A glycine, set between two leucines on a strand of the SpoIIAA-like protein from Hymenobacter, leaves a gap in the side chains lining this target's surface. The strand and a neighboring helix, rich in nonpolar residues and bordered by charged ones, formed the site for an 84-residue helical minibinder. All structures and binding outcomes described here were predicted by computation, and none was measured in an assay.

Target sequence: MSVPASILSPEPEPGYTPPPRAEHLGLLRDEHGAPLLRLLYYTAESLLYAQWFGNLTAESVVAGARAALVAQQQLQPALLLNDKSVATGDWTESMDWLEVEWLPLTLRHGLRAFAYVFAPDMLNQPSALDFAARVSRQLSIQLFYDLDTALTWLRRQA

Starting binder sequence: MKEKREATEDDIDLGLRILIASIKKMIREGVDLSDEENLEKVLDELVKTMLEIYDVDEDNVRKSLEEEMKKDEEFLELYEEIKQ

This is the structural model for those sequences.
Amino acid sequence: MSVPASILSPEPEPGYTPPPRAEHLGLLRDEHGAPLLRLLYYTAESLLYAQWFGNLTAESVVAGARAALVAQQQLQPALLLNDKSVATGDWTESMDWLEVEWLPLTLRHGLRAFAYVFAPDMLNQPSALDFAARVSRQLSIQLFYDLDTALTWLRRQA
Amino acid sequence: MKEKREATEDDIDLGLRILIASIKKMIREGVDLSDEENLEKVLDELVKTMLEIYDVDEDNVRKSLEEEMKKDEEFLELYEEIKQ
């Protein structure tokens, strides 16, 4: 039995207000023009989605996090989905900045929960675990291997 | 307290889209932006937030914000609804 057509797209009723859509805030690029960070904002869920690309460095993580802080200042998201599932690289030298500068600002802007999605790539995972250990006393953070599980957890933090 | 950073073109574009998202959020939350004086005040306040972060020209950012708002179909729909 194939999927019935009736579950694919019921026609909306008259006067129906469509659900809020993602605000596509932008795509930052590195100094070589390659994608670095995509930011999407889901107004109804108070969720900022940060998707990282490429071989990250401490400098590029700081640059992307500064851009995310602008979004946090203005939009006050309660939830952050930090997706590094396709990113690589060693950003260890940004840990002090993240703990000392980024963390107080992100908390001031109202962040309540942070889901970190890492690649199955073992190269990135120690940095993510170190980051989580540094911030977990002040910020509700959890690490995940897949996006759907992270989203489910974030929605329960709302 | 922080030193302002020099803005890239990507920084400015991202900043403007964040400001437009903020305006739409305010409308959805019931902030009265149908009053032109209130809208002007909100736009001025939003532009100031970019000046706090980036070394950019206030008049240029304000003009760019207004130009990009006119291109945002969702903003235009929301604004038309509150004007009625």

In the starting model, the binder's first helix lay across the target's strand residues L25 to L28 and helix residues V70 to L75, while its second helix also touched V70 and Q74. Each mutant was made from, and compared with, the best design so far, called the baseline.

## Mutant 1: R5→Q, D10→Y, R28→S

Three charged binder residues were replaced together. R5, in a loop, rested against the target's similarly charged R66. On the first helix, D10 grazed target L27, L28 and R29, and R28 formed a salt bridge with target E23.

Predicted binding was far weaker, and the mutant could not be placed on the target with confidence. Losing the salt bridge or adding a bulky ring at position 10 may have contributed, but the effects could not be separated.

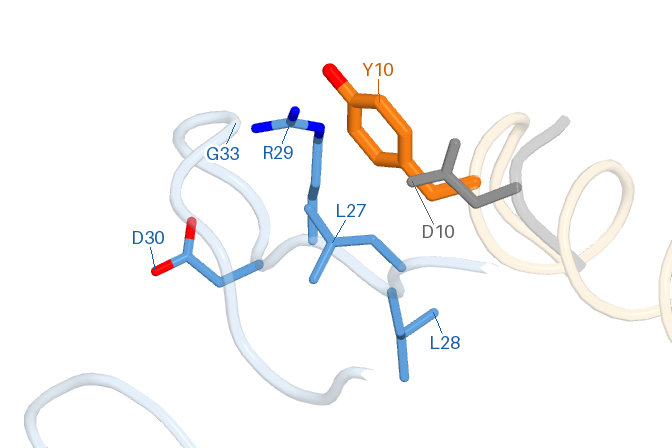
Binder D10→Y is shown near target L27, L28, R29, D30 and G33, with the old side chain gray, the new one orange and the target's residues blue. In every panel, a dashed line is a polar contact in that particular model; the text counts only contacts that most of the models share.

## Mutant 2: L14→V, I18→M, Y54→K

On the binder's first helix, L14 lay against target L25, G26, L28 and L39, and I18 against L25, V70, A71, Q74 and L75. Y54, on the second helix, only brushed target V70.

The combination was expected to reduce affinity sharply, and it yielded no reliable bound structure. It shortened one central side chain, made another more flexible and put a charge near a nonpolar surface. Any of these could have disturbed the fit.

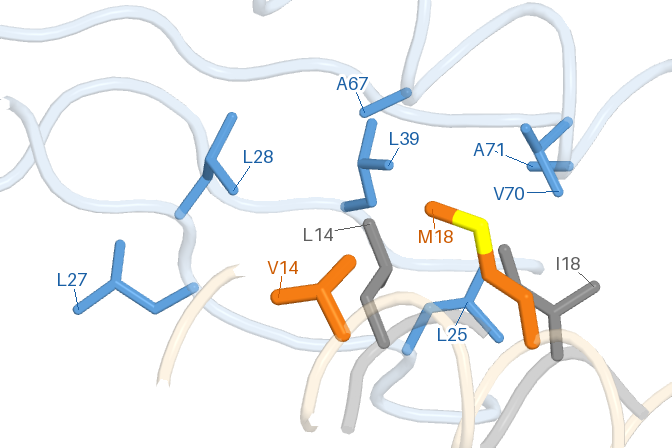
Binder I18→M and L14→V are shown with target L25, L27, L28, L39, A67, V70 and A71.

## Mutant 3: Y54→F

This mutation removed only the hydroxyl group from binder Y54, which made light contact with target V70.

Predicted binding weakened. F54 kept no consistent contact with the target, and binder R5 lost its contact with target R66. The hydroxyl may have helped position the ring, although no hydrogen bond to the target accounted for the loss.

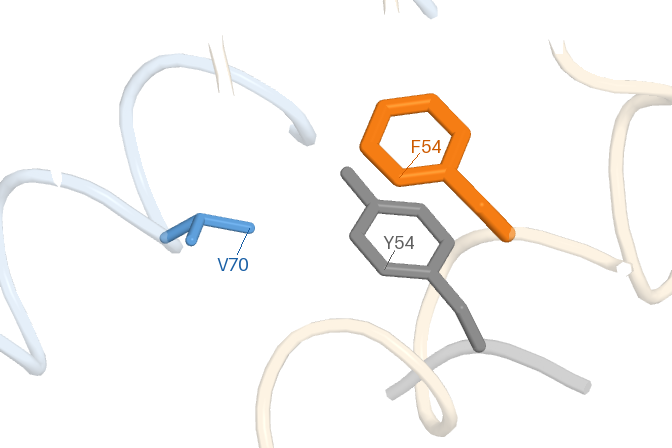
Binder Y54→F is shown beside target V70.

## Mutant 4: E3→D

E3, in the loop at the binder's amino terminus, had no lasting contact with the target. Aspartate kept its charge on a shorter side chain.

Expected affinity was essentially unchanged, and the baseline was kept. D3 also stayed clear of the target. Elsewhere, binder R5 stopped packing against target R66 and binder D72 came near the likewise negative target E23, with no evident net effect.

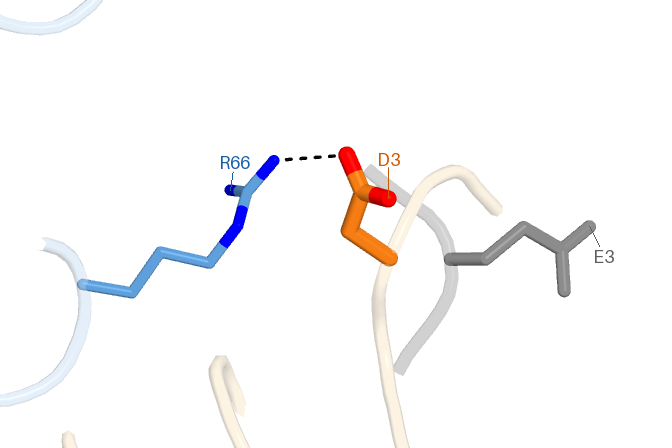
Binder E3→D is shown with target R66, the old binder having been laid onto the new pose.

## Mutant 5: D10→V

Binder D10, at the fringe of target L27, L28 and R29, was exchanged for a small, branched hydrophobic residue.

The mutation was expected to reduce affinity. V10 did settle against target L28, but binder L14 lost contact with target L39. A gain at the rim may thus have cost packing at the center. Valine also removed a negative charge near target R29 and is generally a poor helix former.

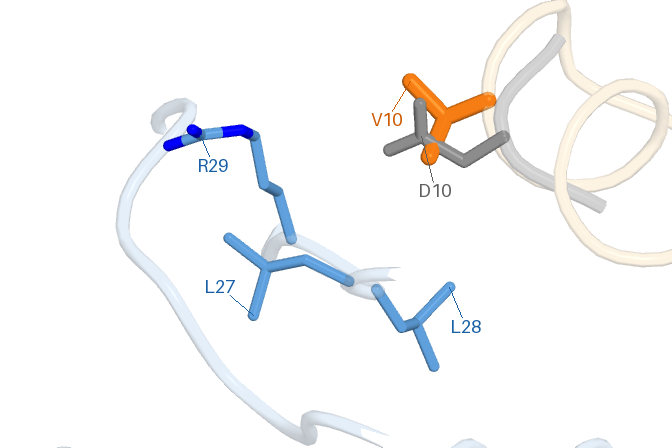
Binder D10→V is shown with target L27, L28 and R29.

## Mutant 6: S22→Y

S22, on the binder's first helix, made only glancing contact with target Q74 and L75. Tyrosine put a large ring in its place.

The model gave weaker binding. Y22 pressed against both target residues, while binder A21 and K25 lost their contacts with L75. The ring probably displaced its neighbors from a surface they already covered.

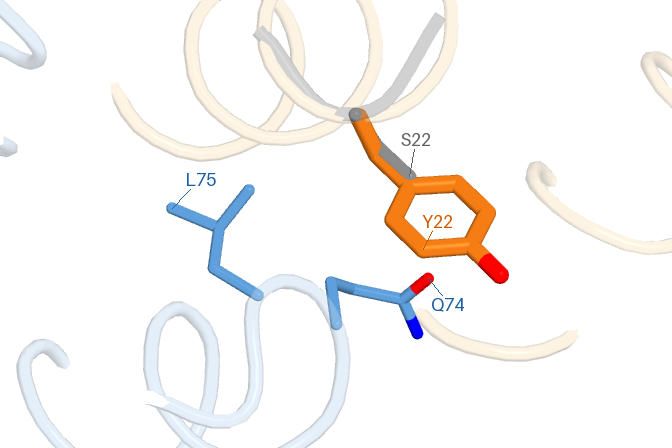
Binder S22→Y is shown against target Q74 and L75.

## Mutant 7: K25→A

Binder K25, further along the first helix, lay against target Y41 and L75. Alanine cut it back to a methyl group.

A large drop in affinity was predicted from this single mutation, and no dependable complex emerged. Lysine carries its charge on a long hydrocarbon stem, which can pack against aromatic and aliphatic groups. That packing probably secured this end of the helix, though a role for the charge could not be excluded.

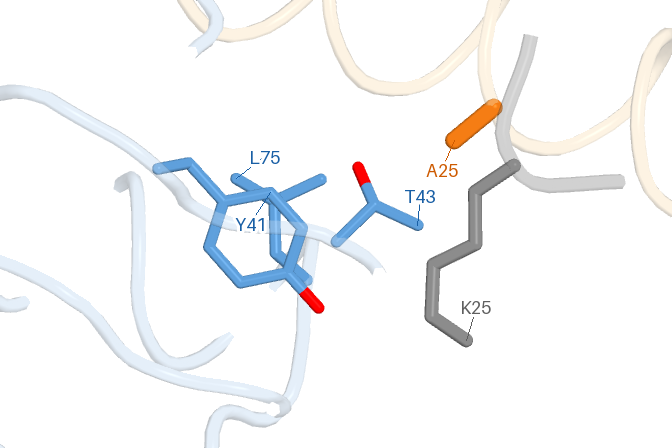
Binder K25→A is shown with target Y41, T43 and L75.

## Mutant 8: L14→M

Binder L14 covered target G26 and the surrounding L25, L28 and L39. Methionine offered a similar volume in a longer, unbranched chain.

Predicted binding was much stronger, and this mutant became the baseline. M14 kept all the leucine's contacts and reached target L27 as well, while binder D10 formed a salt bridge with target R29. The flexible chain probably fitted the space above the glycine better, letting the helix settle against the strand.

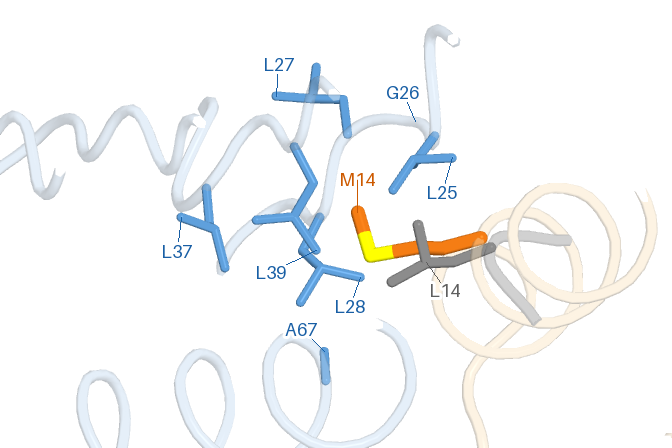
Binder L14→M is shown among target L25, G26, L27, L28, L37, L39 and A67.

## Mutant 9: E3→D

The loop mutation was repeated on the baseline containing M14, where binder E3 still had no regular partner on the target.

No appreciable change in affinity was predicted. D3 gained no contact, as suited a position outside the interface, and it was not retained.

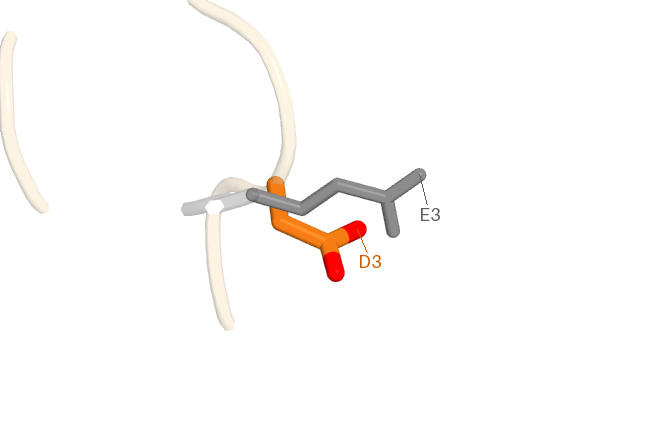
Binder E3→D is shown with no target residue near enough to draw.

## Mutant 10: D11→E

D11, on the binder's first helix, scarcely reached target L28. Glutamate lengthened it by a methylene group without altering its charge.

This mutation was expected to enhance affinity and was carried forward. E11 packed against L28, presumably through its longer stem. On the binder's second helix, T49 gained contact with target V70 and E52 hydrogen-bonded to target Q73, although binder R28 came near the positive target R21. A small shift of the whole binder may have shared in the benefit.

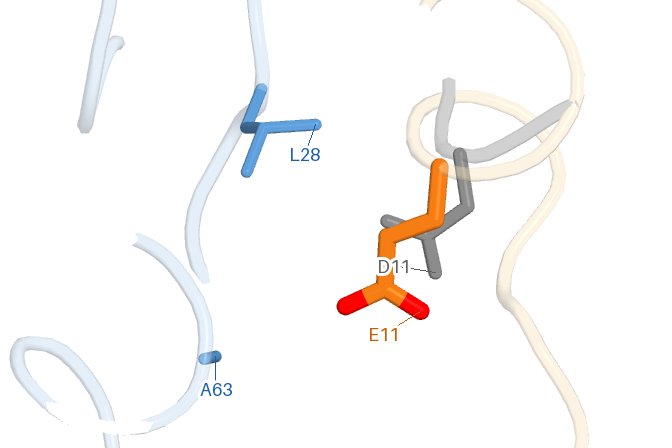
Binder D11→E is shown with target L28 and A63.

## Mutant 11: S22→A

In the new baseline, binder S22 touched target Q74 and hydrogen-bonded to both its side chain and its backbone. Alanine removed the hydroxyl responsible for those bonds.

Predicted binding stayed about level, so serine remained. A22 still rested against Q74. The hydrogen bonds apparently offered little net advantage, perhaps because water could replace them or because alanine's preference for helices compensated.

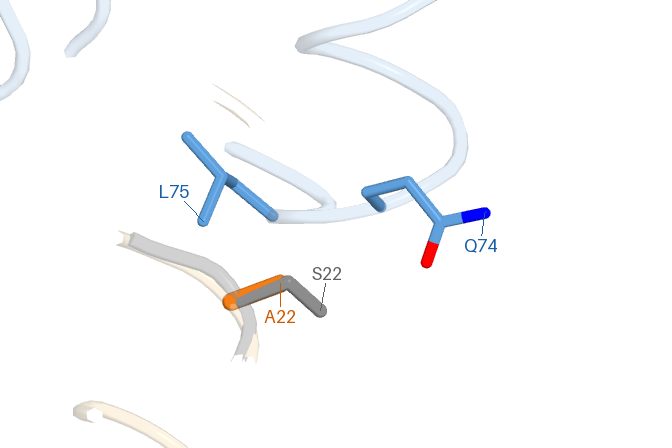
Binder S22→A is shown beside target Q74 and L75.

## Mutant 12: E11→S

Binder E11, which lay against target L28, was replaced with a short, uncharged residue.

Affinity was expected to fall. S11 hardly reached L28, and contacts were lost between binder S22 and target Q74 and between binder T49 and target V70. Binder R28 also moved away from target R21. Since both aspartate and serine fared worse than glutamate, length seemed to matter here, and negative charge alone was not enough.

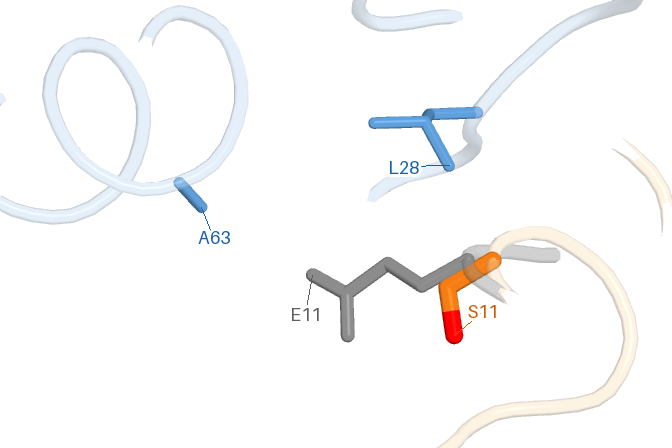
Binder E11→S is shown with target L28 and A63.

## Mutant 13: M14→K, I18→Y, E52→Q

Binder M14 covered target L25 to L28 and L39, and I18 sat among target L25, V70, A71 and Q74. Binder E52 hydrogen-bonded to target Q73.

Together these mutations made predicted binding far weaker, leaving the binder's position uncertain. Burying lysine's charge among leucines would be costly, and tyrosine may have been too large for the isoleucine's space. Neither was tested alone, nor was the loss of charge at position 52.

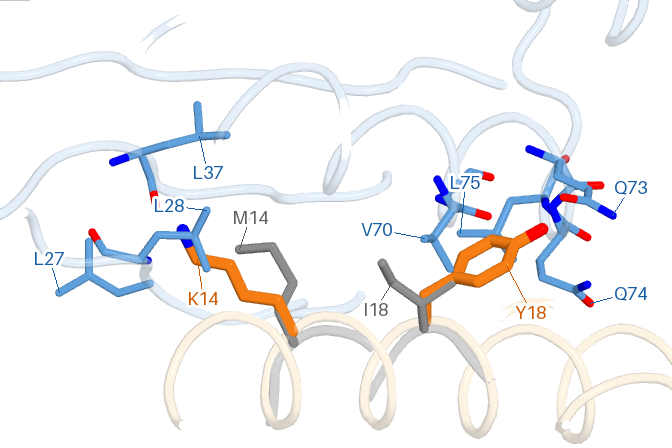
Binder I18→Y and M14→K are shown with target L27, L28, L37, V70, A71, Q73, Q74 and L75, the mutant having been laid onto the earlier design's pose.

## Mutant 14: E3→D

Binder E3, still without a stable target contact, was shortened on the baseline carrying both E11 and M14.

Once again, expected affinity hardly moved, and the baseline stood. D3 brushed target R66 and binder Y54 packed against that arginine, but these peripheral contacts apparently added little.

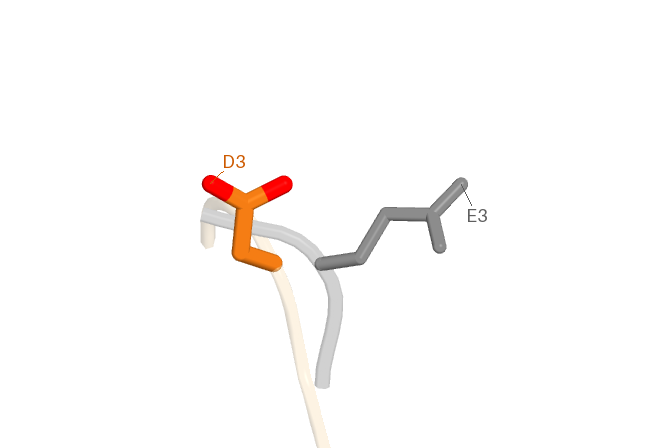
Binder E3→D is shown without any target residue in the close-up.

## Mutant 15: M14→L, A21→S, S22→F

All three mutations fell on the binder's first helix. M14 spanned the patch around target G26, A21 touched target E23 and L75, and S22 hydrogen-bonded to target Q74.

The mutant was expected to reduce affinity greatly. L14 held only target G26 and L28, and binder D10 lost both its packing on L28 and its salt bridge with target R29. S21 traded its packing for a hydrogen bond to E23, while F22 lay against Q74 and L75. The loss agreed with the earlier single mutations, which disfavored leucine at 14 and a ring at 22, but each mutation's share was unknown.

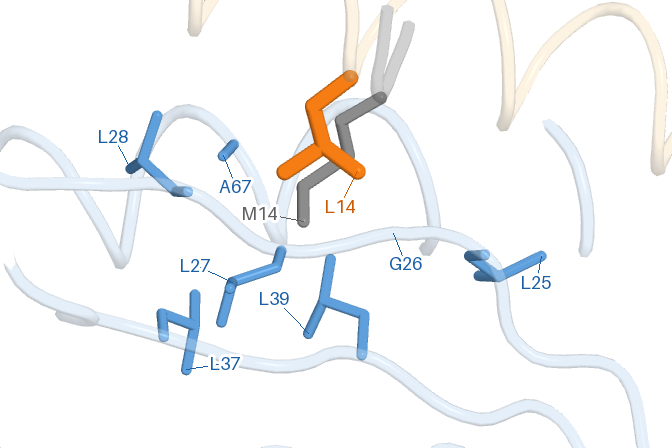
Binder M14→L is shown among target L25, G26, L27, L28, L37, L39 and A67.

## Mutant 16: R17→Q, L19→Y, E74→M

On the binder's first helix, R17 touched target L25 and L19 touched target Q74. Binder E74, on the fourth helix, formed a salt bridge with target R21 but also lay near the negative target E23.

Predicted binding was stronger, and all three mutations were kept. Q17 still lay against L25, whereas neither Y19 nor M74 held a persistent target contact. Binder M14, K24 and L46 gained packing on target A67, E23 and Q74, respectively. Binder E11 left target L28, M14 left target L27, and S22 lost its hydrogen bond to the Q74 side chain. Relief of repulsion at E23 or a reseating of the helices may have helped, but no single mutation could be credited.

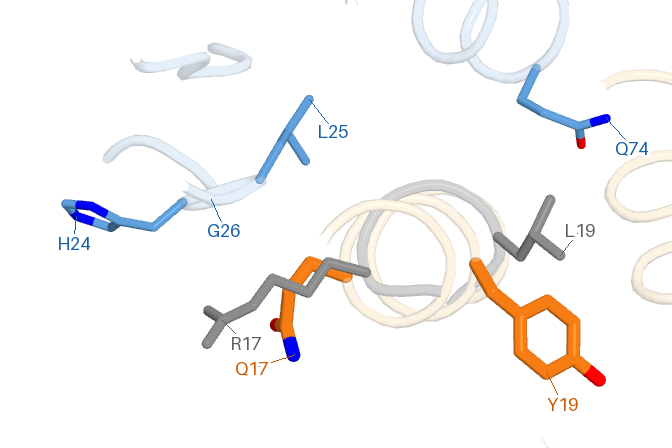
Binder R17→Q and L19→Y are shown with target H24, L25, G26 and Q74.

## The resulting design

Mutant 16 was the best design overall, carrying D11→E, L14→M, R17→Q, L19→Y and E74→M. Its interface was modelled with confidence, and its predicted binding was far stronger than that of the starting binder.

Final binder sequence: MKEKREATEDEIDMGLQIYIASIKKMIREGVDLSDEENLEKVLDELVKTMLEIYDVDEDNVRKSLEEEMKKDEMFLELYEEIKQ

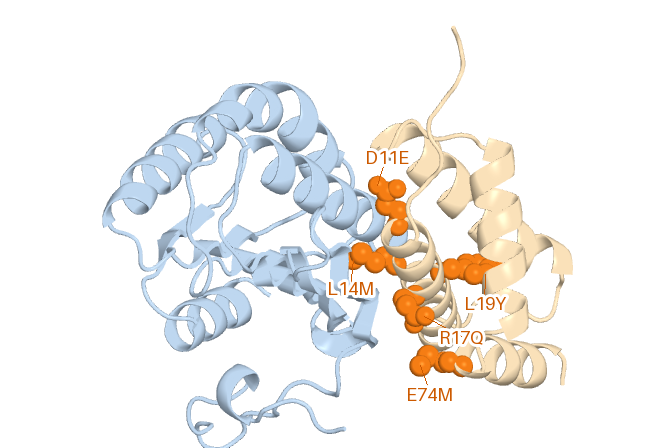
The whole final complex is shown with the target pale blue, the binder pale orange and the side chains that differ from the start as orange spheres.

## What the predictions favored

The predictions favored a strip of nonpolar packing along the binder's first helix. Position 14 did best with flexible methionine over target G26, L28 and L39, and position 25 with lysine's long side chain against target Y41 and L75. Between them, I18 met target L25, V70, A71 and Q74, although it was never varied alone. On the second helix, binder T49, I53 and Y54 covered target V70, and tyrosine was preferred to phenylalanine at 54.

At the rim, the models favored aspartate at binder position 10, facing target R29, and glutamate over shorter residues at 11. Salt bridges from binder K24 to target E23 and from binder E52 to target R108 completed the final interface, but their separate value was untested. Position 22 accepted small residues, and position 3 took either acid.

The predictions argued against trimming binder K25, placing a ring at 22 or putting valine at 10. More tentatively, they disfavored short or charged residues at 14 and replacements for I18. A new contact was a poor trade when it came at the expense of packing on target L39 or L75.